Side-chain replacements in an antibody Fv against an Apibacter DUF1508 protein

This site on the DUF1508 domain-containing protein from Apibacter posed a mixed chemical problem. Its strands and loops placed aromatic and aliphatic side chains among acids, bases and exposed backbone groups, so a binder had to cover nonpolar surface without stranding the polar groups beside it. All structures and binding outcomes described here were computed, not measured.

Target sequence: MFEIFKDKEGAFFFRLKEKNGQIILESDGYTQKTNCQKGISSVKRNSKNEDRFEVKQASNKKWMFSLKSGNGQLVGTSSYFDSETDAKNGVRTVMKTAPVSETVDLSK

Starting Fv: VH: QVQLVQSGAEVKKPGASVKVSCKAFGYTFLRYLMHWVRQAPGQGLEWVGWINPRLDWEKYAQKFQGRVTMTRDTSISTAYMELSRLRSDDTAVYYCARMSLNPFSGPNPVWGQGTMVTVSS VL: DIQMTQSPSSVSASVGDRVTIACRASQDHNVIVNWYQQRPGKAPQLLIYADSNLQSGVPSRFSGSGSGTDFTLTINSLQPEDFATYYCQQSNMDGSTFGGGTKLEIK

Modelled complex:
């Protein structure tokens, strides 16, 4: 499930949550909701291609992934994982669930 | 109001290290990337790197790889850039900047006031 | 890293003129360009993001265009306050690069 929310500055964000409520992918900020919604559409489109994901180890030795568009722009970043295998499983979860996930607007 | 406040000017000798701080006010520190950009006197802007403060995840320009470390302290909403093995051509104003990688509409970029780092023998 | 070649390095123009600044990326894909104005002694300010989108609060005399490797910033009807240095910037998940800058001087 995608959720749209606002921060205290009024910028819009989206996040993708798994069934257990865990956040697996988050966006950067958008100044307008319509562009945040386009960001969600971009996740649904780009998540179908595994080559658009990059798995890497952070400086704290935890693992993460990012999702990019075909032109290399950031679409979303993952939470931390304890292992490379867990991060790769997270990639597969996003690929499976994002294209068919509903969106809830919590910014109202 | 959104604001980035940087530490004061520094004078260093070649071979030393410098650590510049950048304290964020007025926005959710963990929700945005923090960039570091430098500008030598009379020269153009040069990107040093960014940090994701939520993930403690960073990217550095190839030129600085191995000499720069970007960190943060989330409890005081502060980002840090440390540059080691300083040389005279590292003399520059160092800016922190909240920028978005989102091409379609990030928040208005916010720049710190800059920190002059002078490297001289 | 992608290199951004900006031209000209300086330009002299009069109030009311149209000025065009060019920026070329070293690689022919995945480039999205922002444009910044920097006044002496000040931090840069964003003018144009994602090639052609005008940042909020920026006068409409500024416009951006381009695609692929070739990008331009245009200032229509130059005003005295437009005397500054202008930078293009590409940015993606692999990092960011600024062009060398264009100093706009008023005759």
């Amino acid at each position: 499930m995608f959720e749209i929310f606002k921060d205290k500055e009024g910028a819009f964000f989206f996040r993708l949550k798994e069934k257990n409520g865990q956040i697996i992918l988050e966006s950067d900020g958008y100044t307008q909701k319509t562009n945040c919604q386009k960001g969600i559409s971009s996740v649904k489109r780009n998540s179908k291609n595994e080559d658009r994901f990059e798995v890497k180890q952070a400086s704290n030795k935890k693992w993460m992934f990012s999702l990019k568009s075909g032109n290399g722009q950031l679409v979303g970043t993952s939470s931390y994982f304890d292992s490379e295998t867990d991060a790769k499983n997270g990639v597969r979860t996003v690929m499976k669930t994002a294209p068919v996930s509903e969106t809830v607007d919590l910014s109202k | 109001q959104v604001q980035l406040v940087q530490s004061g000017a520094e004078v260093k000798k070649p071979g030393a290290s410098v650590k510049v701080s950048c304290k964020a006010f007025g926005y959710t520190f963990l929700r945005y990337l923090m960039h570091w950009v430098r500008q030598a006197p009379g020269q153009g802007l040069e990107w040093v790197g960014w940090i994701n403060p939520r993930l403690d995840w960073e990217k550095y320009a190839q030129k600085f790889q191995g000499r720069v470390t970007m960190t943060r302290d989330t409890s005081i909403s502060t980002a840090y850039m440390e540059l080691s093995r300083l040389r005279s051509d590292d003399t520059a104003v160092y800016y922190c900047a909240r920028m978005s990688l989102n091409p379609f509409s990030g928040p208005n970029p916010v720049w710190g006031q800059g920190t002059m780092v002078t490297v001289s023998s | 890293d992608i290199q951004m070649t900006q031209s000209p390095s300086s330009v002299s123009a009069s109030v009311g003129d149209r000025v065009t600044i060019a920026c070329r990326a070293s690689q022919d894909h995945n480039v999205i360009v922002n444009w910044y104005q920097q006044r002496p002694g000040k931090a840069p300010q964003l003018l144009i993001y994602a090639d052609s989108n005008l940042q909020s609060g920026v006068p409409s005399r500024f416009s951006g265009s381009g695609s692929g490797t070739d990008f331009t910033l245009t200032i229509n009807s130059l005003q005295p306050e437009d005397f500054a240095t202008y930078y293009c910037q590409q940015s993606n998940m692999d990092g960011s690069t600024f062009g060398g800058g264009t100093k706009l001087e008023i005759k």

The prefixes H: and L: mark the binder's heavy and light chains, each numbered sequentially, and residues without a prefix belong to the target. Each candidate was compared with the baseline, the best design up to that point.

The first candidate replaced R with Y at position H:98, in CDR-H3, and predicted affinity decreased. The arginine had formed a salt bridge with E9 in a target loop, which a neutral tyrosine could not reproduce. The new complex was too uncertain for its contacts to be read.

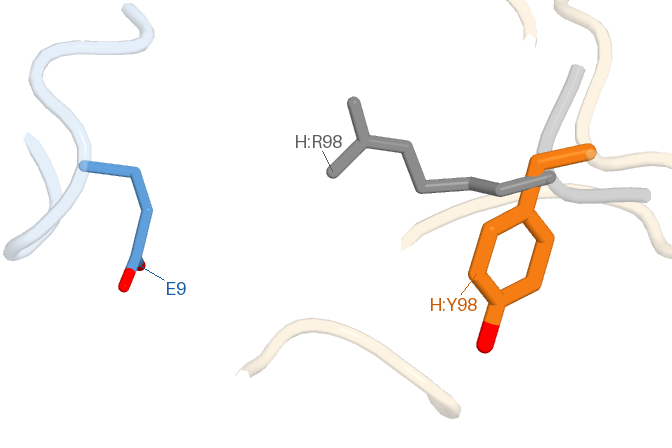
R to Y at H:98 near E9, with the old side chain gray, the new one orange and target residues blue. Here and below, any dashes link polar atoms that lie close in one sampled model; some don't hold up in repeat predictions, and the text doesn't count them.

R to H at position H:31, in CDR-H1, was inferior by the score. Although close to the like-charged R15, the arginine had rested against the strand residues F5 and F13. Histidine may have lacked the reach to cover those rings, but no dependable pose emerged to check this.

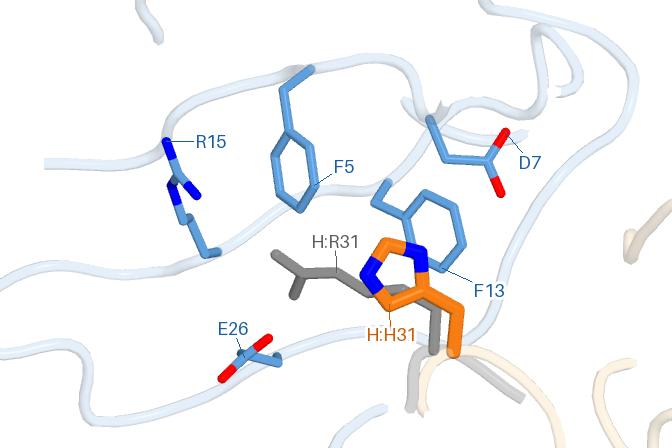
R to H at H:31, with F5, D7, F13, R15 and E26.

I to T at position L:32, in CDR-L1, left predicted binding about the same. Isoleucine had lain against N71 and Q73, whereas the smaller threonine only grazed Q73, suggesting that this packing contributed little. The starting design remained the baseline.

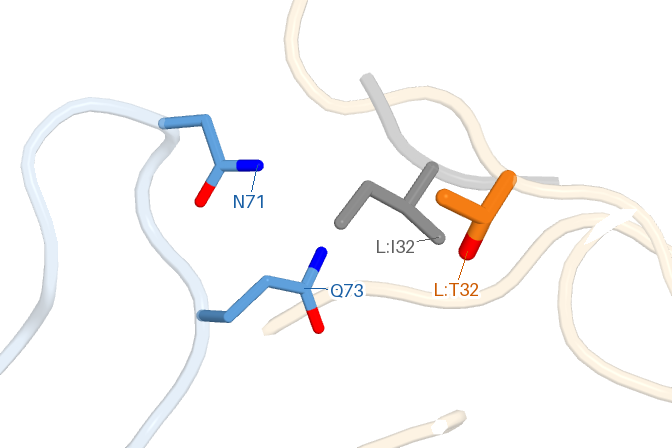
I to T at L:32, beside N71 and Q73.

With M to I at position L:93, in CDR-L3, predicted affinity increased. Both residues made a backbone-to-backbone hydrogen bond with G72 and leaned on L74. Elsewhere, H:D56 gained a main-chain bond with S59, and L:N92 lost its packing against G72. The branched, less flexible isoleucine may have steadied the loop, though its own contacts gave no explanation. This candidate became the baseline.

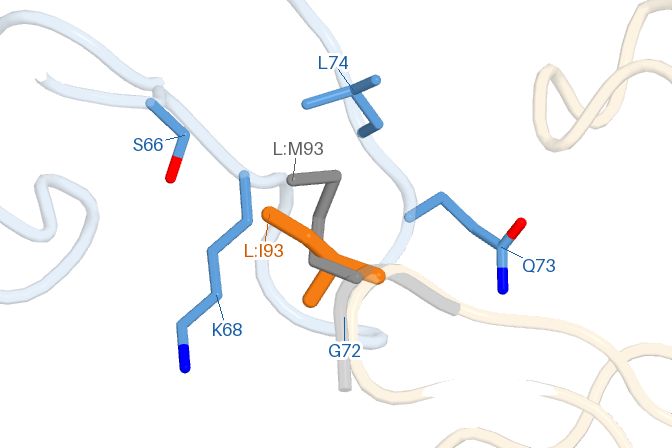
M to I at L:93, with S66, K68, G72, Q73 and L74.

R to F at position H:98 made predicted binding much weaker. The salt bridge to E9 disappeared, and phenylalanine found no lasting partner. Packing of H:V2 against E9 and of H:R54 against E26 was also lost. As both aromatic replacements fared poorly, the positive charge was probably what mattered here.

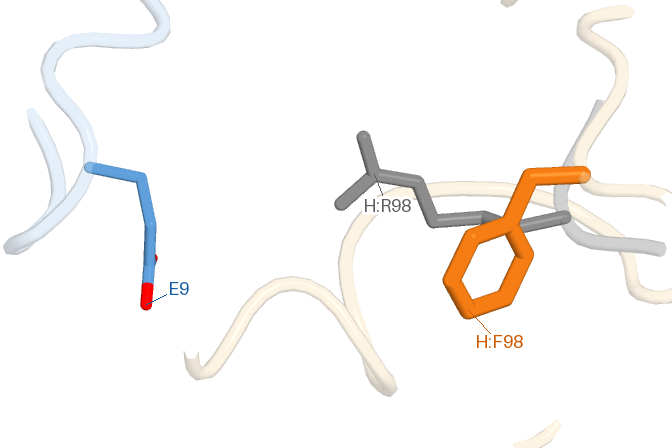
R to F at H:98, near E9.

The next candidate combined W to Y at position H:57, E to T at H:58, F to G at H:104 and N to G at L:30. It was far inferior by the score and could not be placed reliably on the target. In the baseline, the CDR-H2 tryptophan had spanned K56, M64, S66 and T77, and H:E58 had hydrogen-bonded to S59. H:F104 had covered Y30 and N35, while L:N30 met N71. Shrinking all these side chains probably removed too much surface, but the blame could not be divided.

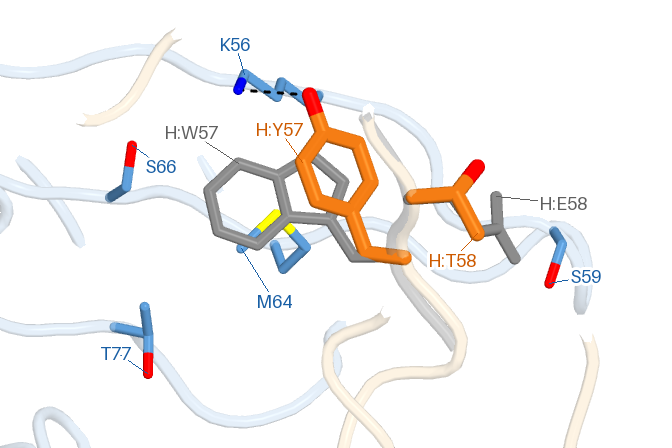
W to Y at H:57 and E to T at H:58, with K56, S59, M64, S66 and T77.

Y to L at position H:32 came with D to I at H:56, S to I at H:100 and I to L at L:32, and predicted affinity decreased sharply. The heavy-chain replacements gave up hydrogen bonds to D7, S59 and D28, respectively. H:L32 lay against D28 where tyrosine had met F13, H:I56 merely brushed the target, and H:I100 held no consistent contact. L:L32 reached N71 as well as Q73. Trading polar bonds for loosely fitted hydrocarbon plausibly hurt the set as a whole.

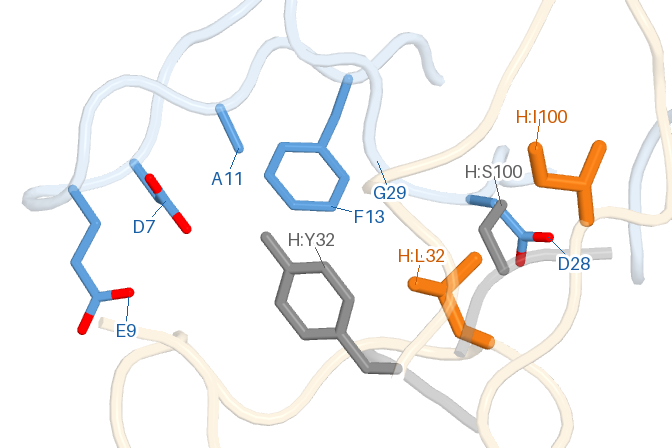
Y to L at H:32 and S to I at H:100, with D7, F13, D28 and G29.

P to N at position H:107, in CDR-H3, was about level by the score. Proline had only skimmed the target, while asparagine hydrogen-bonded to the G29 backbone and rested on T31. H:L101 gained packing with L74, and H:R54 lost it with E26. The added bond brought no evident net benefit, and the replacement was not kept.

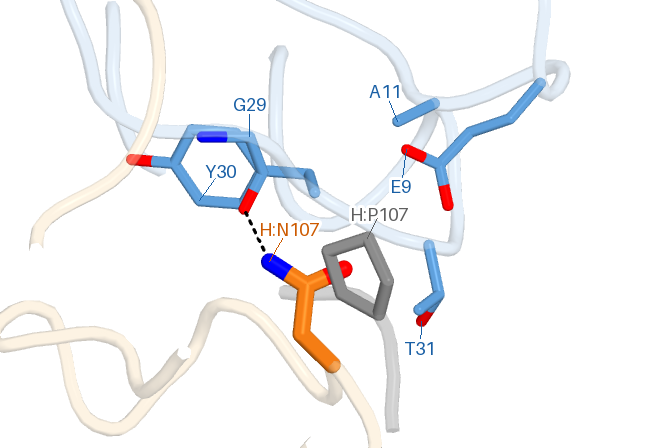
P to N at H:107, with E9, A11, G29, Y30 and T31.

Predicted binding was weaker after G to I at position H:106. Glycine had lightly touched G29, Y30 and T31, and the much bulkier isoleucine managed only a glancing contact with T31. The main-chain bond between H:D56 and S59 also went, so the branched side chain may have shifted the Fv's seating.

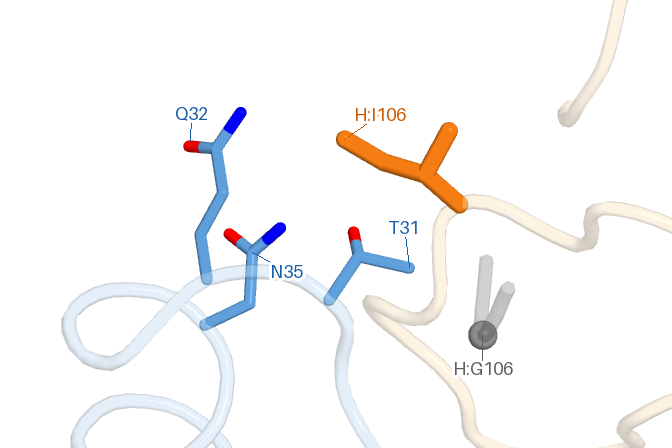
G to I at H:106 near T31, Q32 and N35, with the old binder laid onto the new pose.

P to A at position H:103, also in CDR-H3, left predicted affinity essentially unchanged. Alanine preserved the packing against Q73, although H:S100 lost its hydrogen bond to D28. The proline ring seemed dispensable, but the baseline stayed as it was.

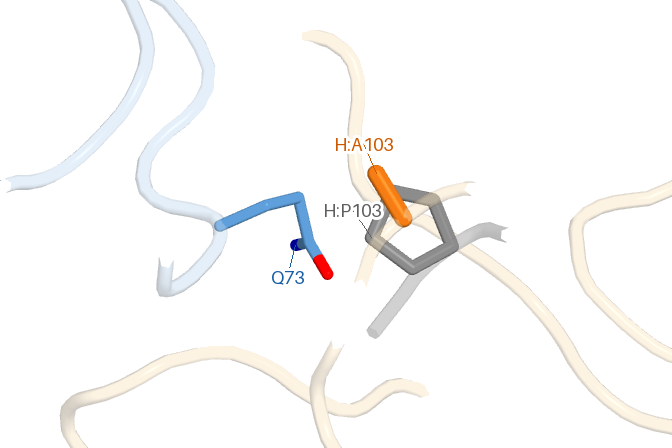
P to A at H:103, beside Q73.

Another candidate joined G to A at position H:26, Y to E at H:27, L to A at H:55 and N to F at H:102. Predicted binding was far weaker, with no trustworthy structure. H:G26 and H:Y27 had been peripheral, but H:L55 had nestled among M64, T77 and Y80, and H:N102 had hydrogen-bonded to Y30. Trimming the leucine and removing the amide were plausible causes, though neither was tested alone.

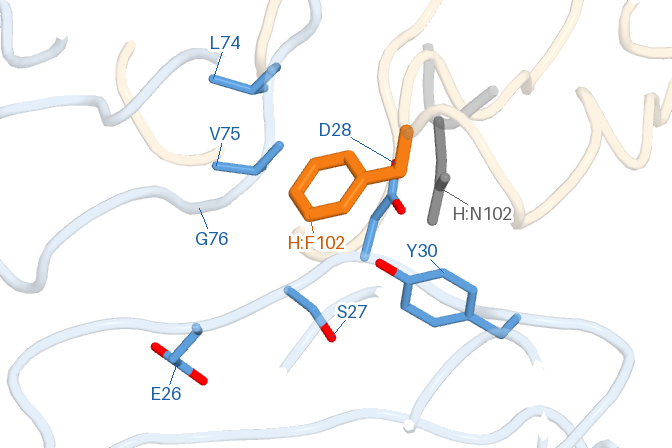
N to F at H:102, with E26, D28, Y30, L74 and V75.

L to F at position H:55, in CDR-H2, proved inferior by the score. Phenylalanine still contacted M64, T77 and Y80, but the backbone hydrogen bond to Y80 was gone. Its neighbour H:R54 lost both a hydrogen bond to T77 and packing against E26. Accommodating the ring apparently disturbed the surrounding polar contacts.

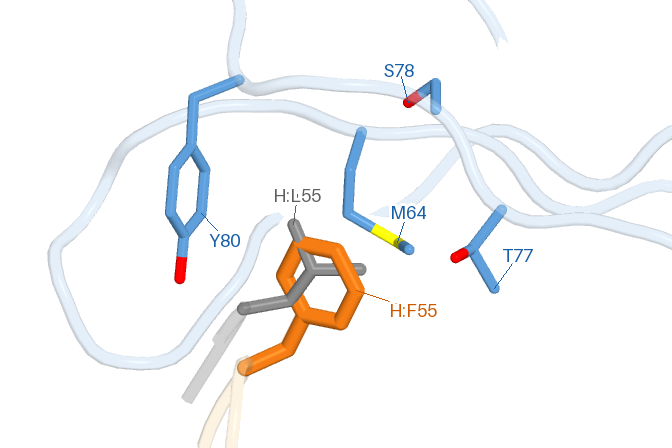
L to F at H:55, with M64, T77, S78 and Y80.

R to H at position H:54, D to S at H:56, N to Q at L:92 and I to S at L:93 together caused a large decrease in predicted affinity. H:R54 had formed a salt bridge with E26 and hydrogen bonds to T77 and the S78 backbone, a network that a shorter, mostly neutral histidine would struggle to hold. Serine at L:93 also offered L74 less nonpolar surface. Without a credible pose or separate tests, these explanations remained conjecture.

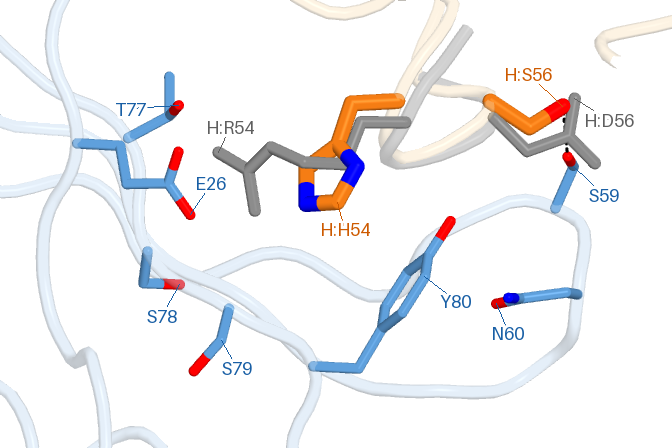
R to H at H:54 and D to S at H:56, with E26, S59, T77, S78 and Y80.

N to L at position H:52, in CDR-H2, made predicted binding much stronger. Asparagine had hardly reached the strand residue T77, whereas leucine settled against it. H:W57 and H:L101 gained packing with L74, and H:T28 gained a hydrogen bond to D7, although H:D56 lost its bonds to S59. Leucine probably completed a nonpolar cluster around the methyl group of T77. This candidate became the baseline.

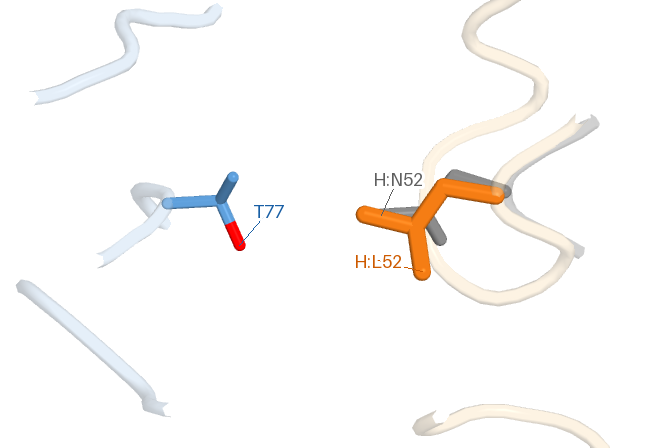
N to L at H:52, beside T77.

A candidate carrying T to A at position H:28, F to E at H:104, S to G at H:105 and G to H at H:106 was superior by the score. Alanine gave up the bond to D7, and glycine the main-chain bond to T31. Glutamate stayed against Y30 and N35 but lacked phenylalanine's contact with K38. In return, H:H106 and H:N108 closed onto T31, and H:S100 bonded to the G29 backbone. CDR-H3 seemed better seated, though no single replacement could be credited. All four were carried forward.

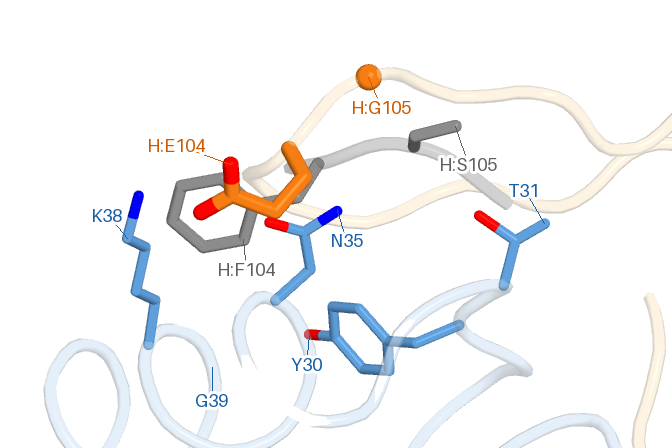
F to E at H:104 and S to G at H:105, with Y30, T31, N35, K38 and G39.

With E to L at position H:104, predicted affinity decreased. Leucine retained Y30 and N35 and added packing with K38 and a backbone hydrogen bond to N35. However, H:H106 and H:N108 lost their hold on T31, and H:S100 its bond to G29. A closer fit at this position apparently came at the expense of the rest of the loop.

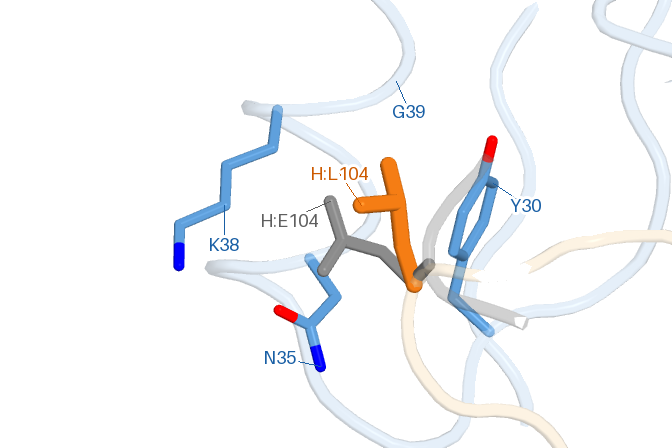
E to L at H:104, with Y30, N35, K38 and G39.

D to H at position H:56 produced no appreciable change in predicted binding. Where aspartate had made only faint contact, histidine packed against S59 and N60 and formed hydrogen bonds with both and with Y80. H:L55 meanwhile lost its T77 packing and its bond to Y80, which may have cancelled the gain. The baseline was retained.

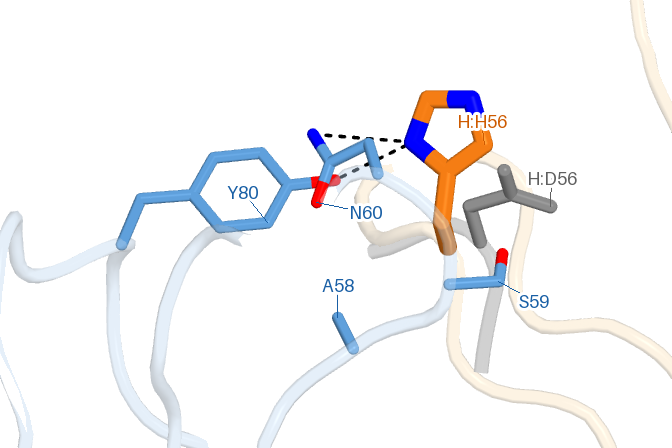
D to H at H:56, with A58, S59, N60 and Y80.

The best design overall carried L:I93, H:A28, H:L52, H:E104, H:G105 and H:H106. It was far superior to the start by the score, and its interface was modelled with confidence.

Final Fv: VH: QVQLVQSGAEVKKPGASVKVSCKAFGYAFLRYLMHWVRQAPGQGLEWVGWILPRLDWEKYAQKFQGRVTMTRDTSISTAYMELSRLRSDDTAVYYCARMSLNPEGHPNPVWGQGTMVTVSS VL: DIQMTQSPSSVSASVGDRVTIACRASQDHNVIVNWYQQRPGKAPQLLIYADSNLQSGVPSRFSGSGSGTDFTLTINSLQPEDFATYYCQQSNIDGSTFGGGTKLEIK

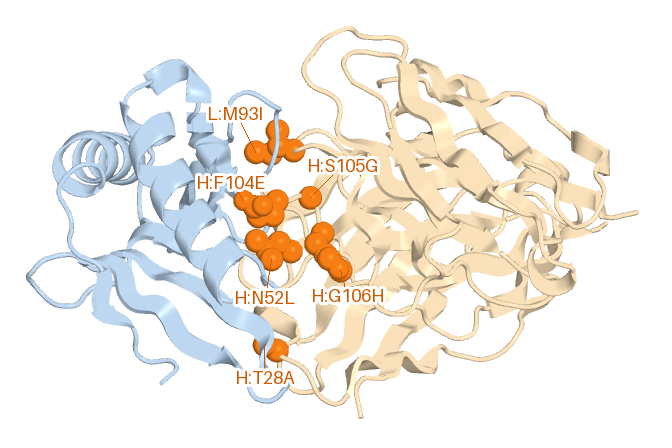
The final complex, with the target pale blue, the binder pale orange and side chains that differ from the start as orange spheres.

The predictions favored a nonpolar CDR-H2 surface over M64, L74, T77 and Y80, built from leucines at H:52 and H:55 and, on less direct evidence, tryptophan at H:57. Around it they favored arginine at H:98 for E9, arginine at H:31 across F5 and F13, and isoleucine at L:93 against L74. H:R54 paired with E26, though it was only replaced as part of a group. Along G29 to T31, the preferred CDR-H3 combined small hydrogen-bonding residues at H:100 and H:102 with H:E104, H:G105 and H:H106. Positions L:32, H:56, H:103 and H:107 tolerated the single replacements tried. The predictions disfavored aromatics at H:98, phenylalanine at H:55, leucine at H:104 and isoleucine at H:106, and added local contacts tended not to help when neighbouring residues lost theirs.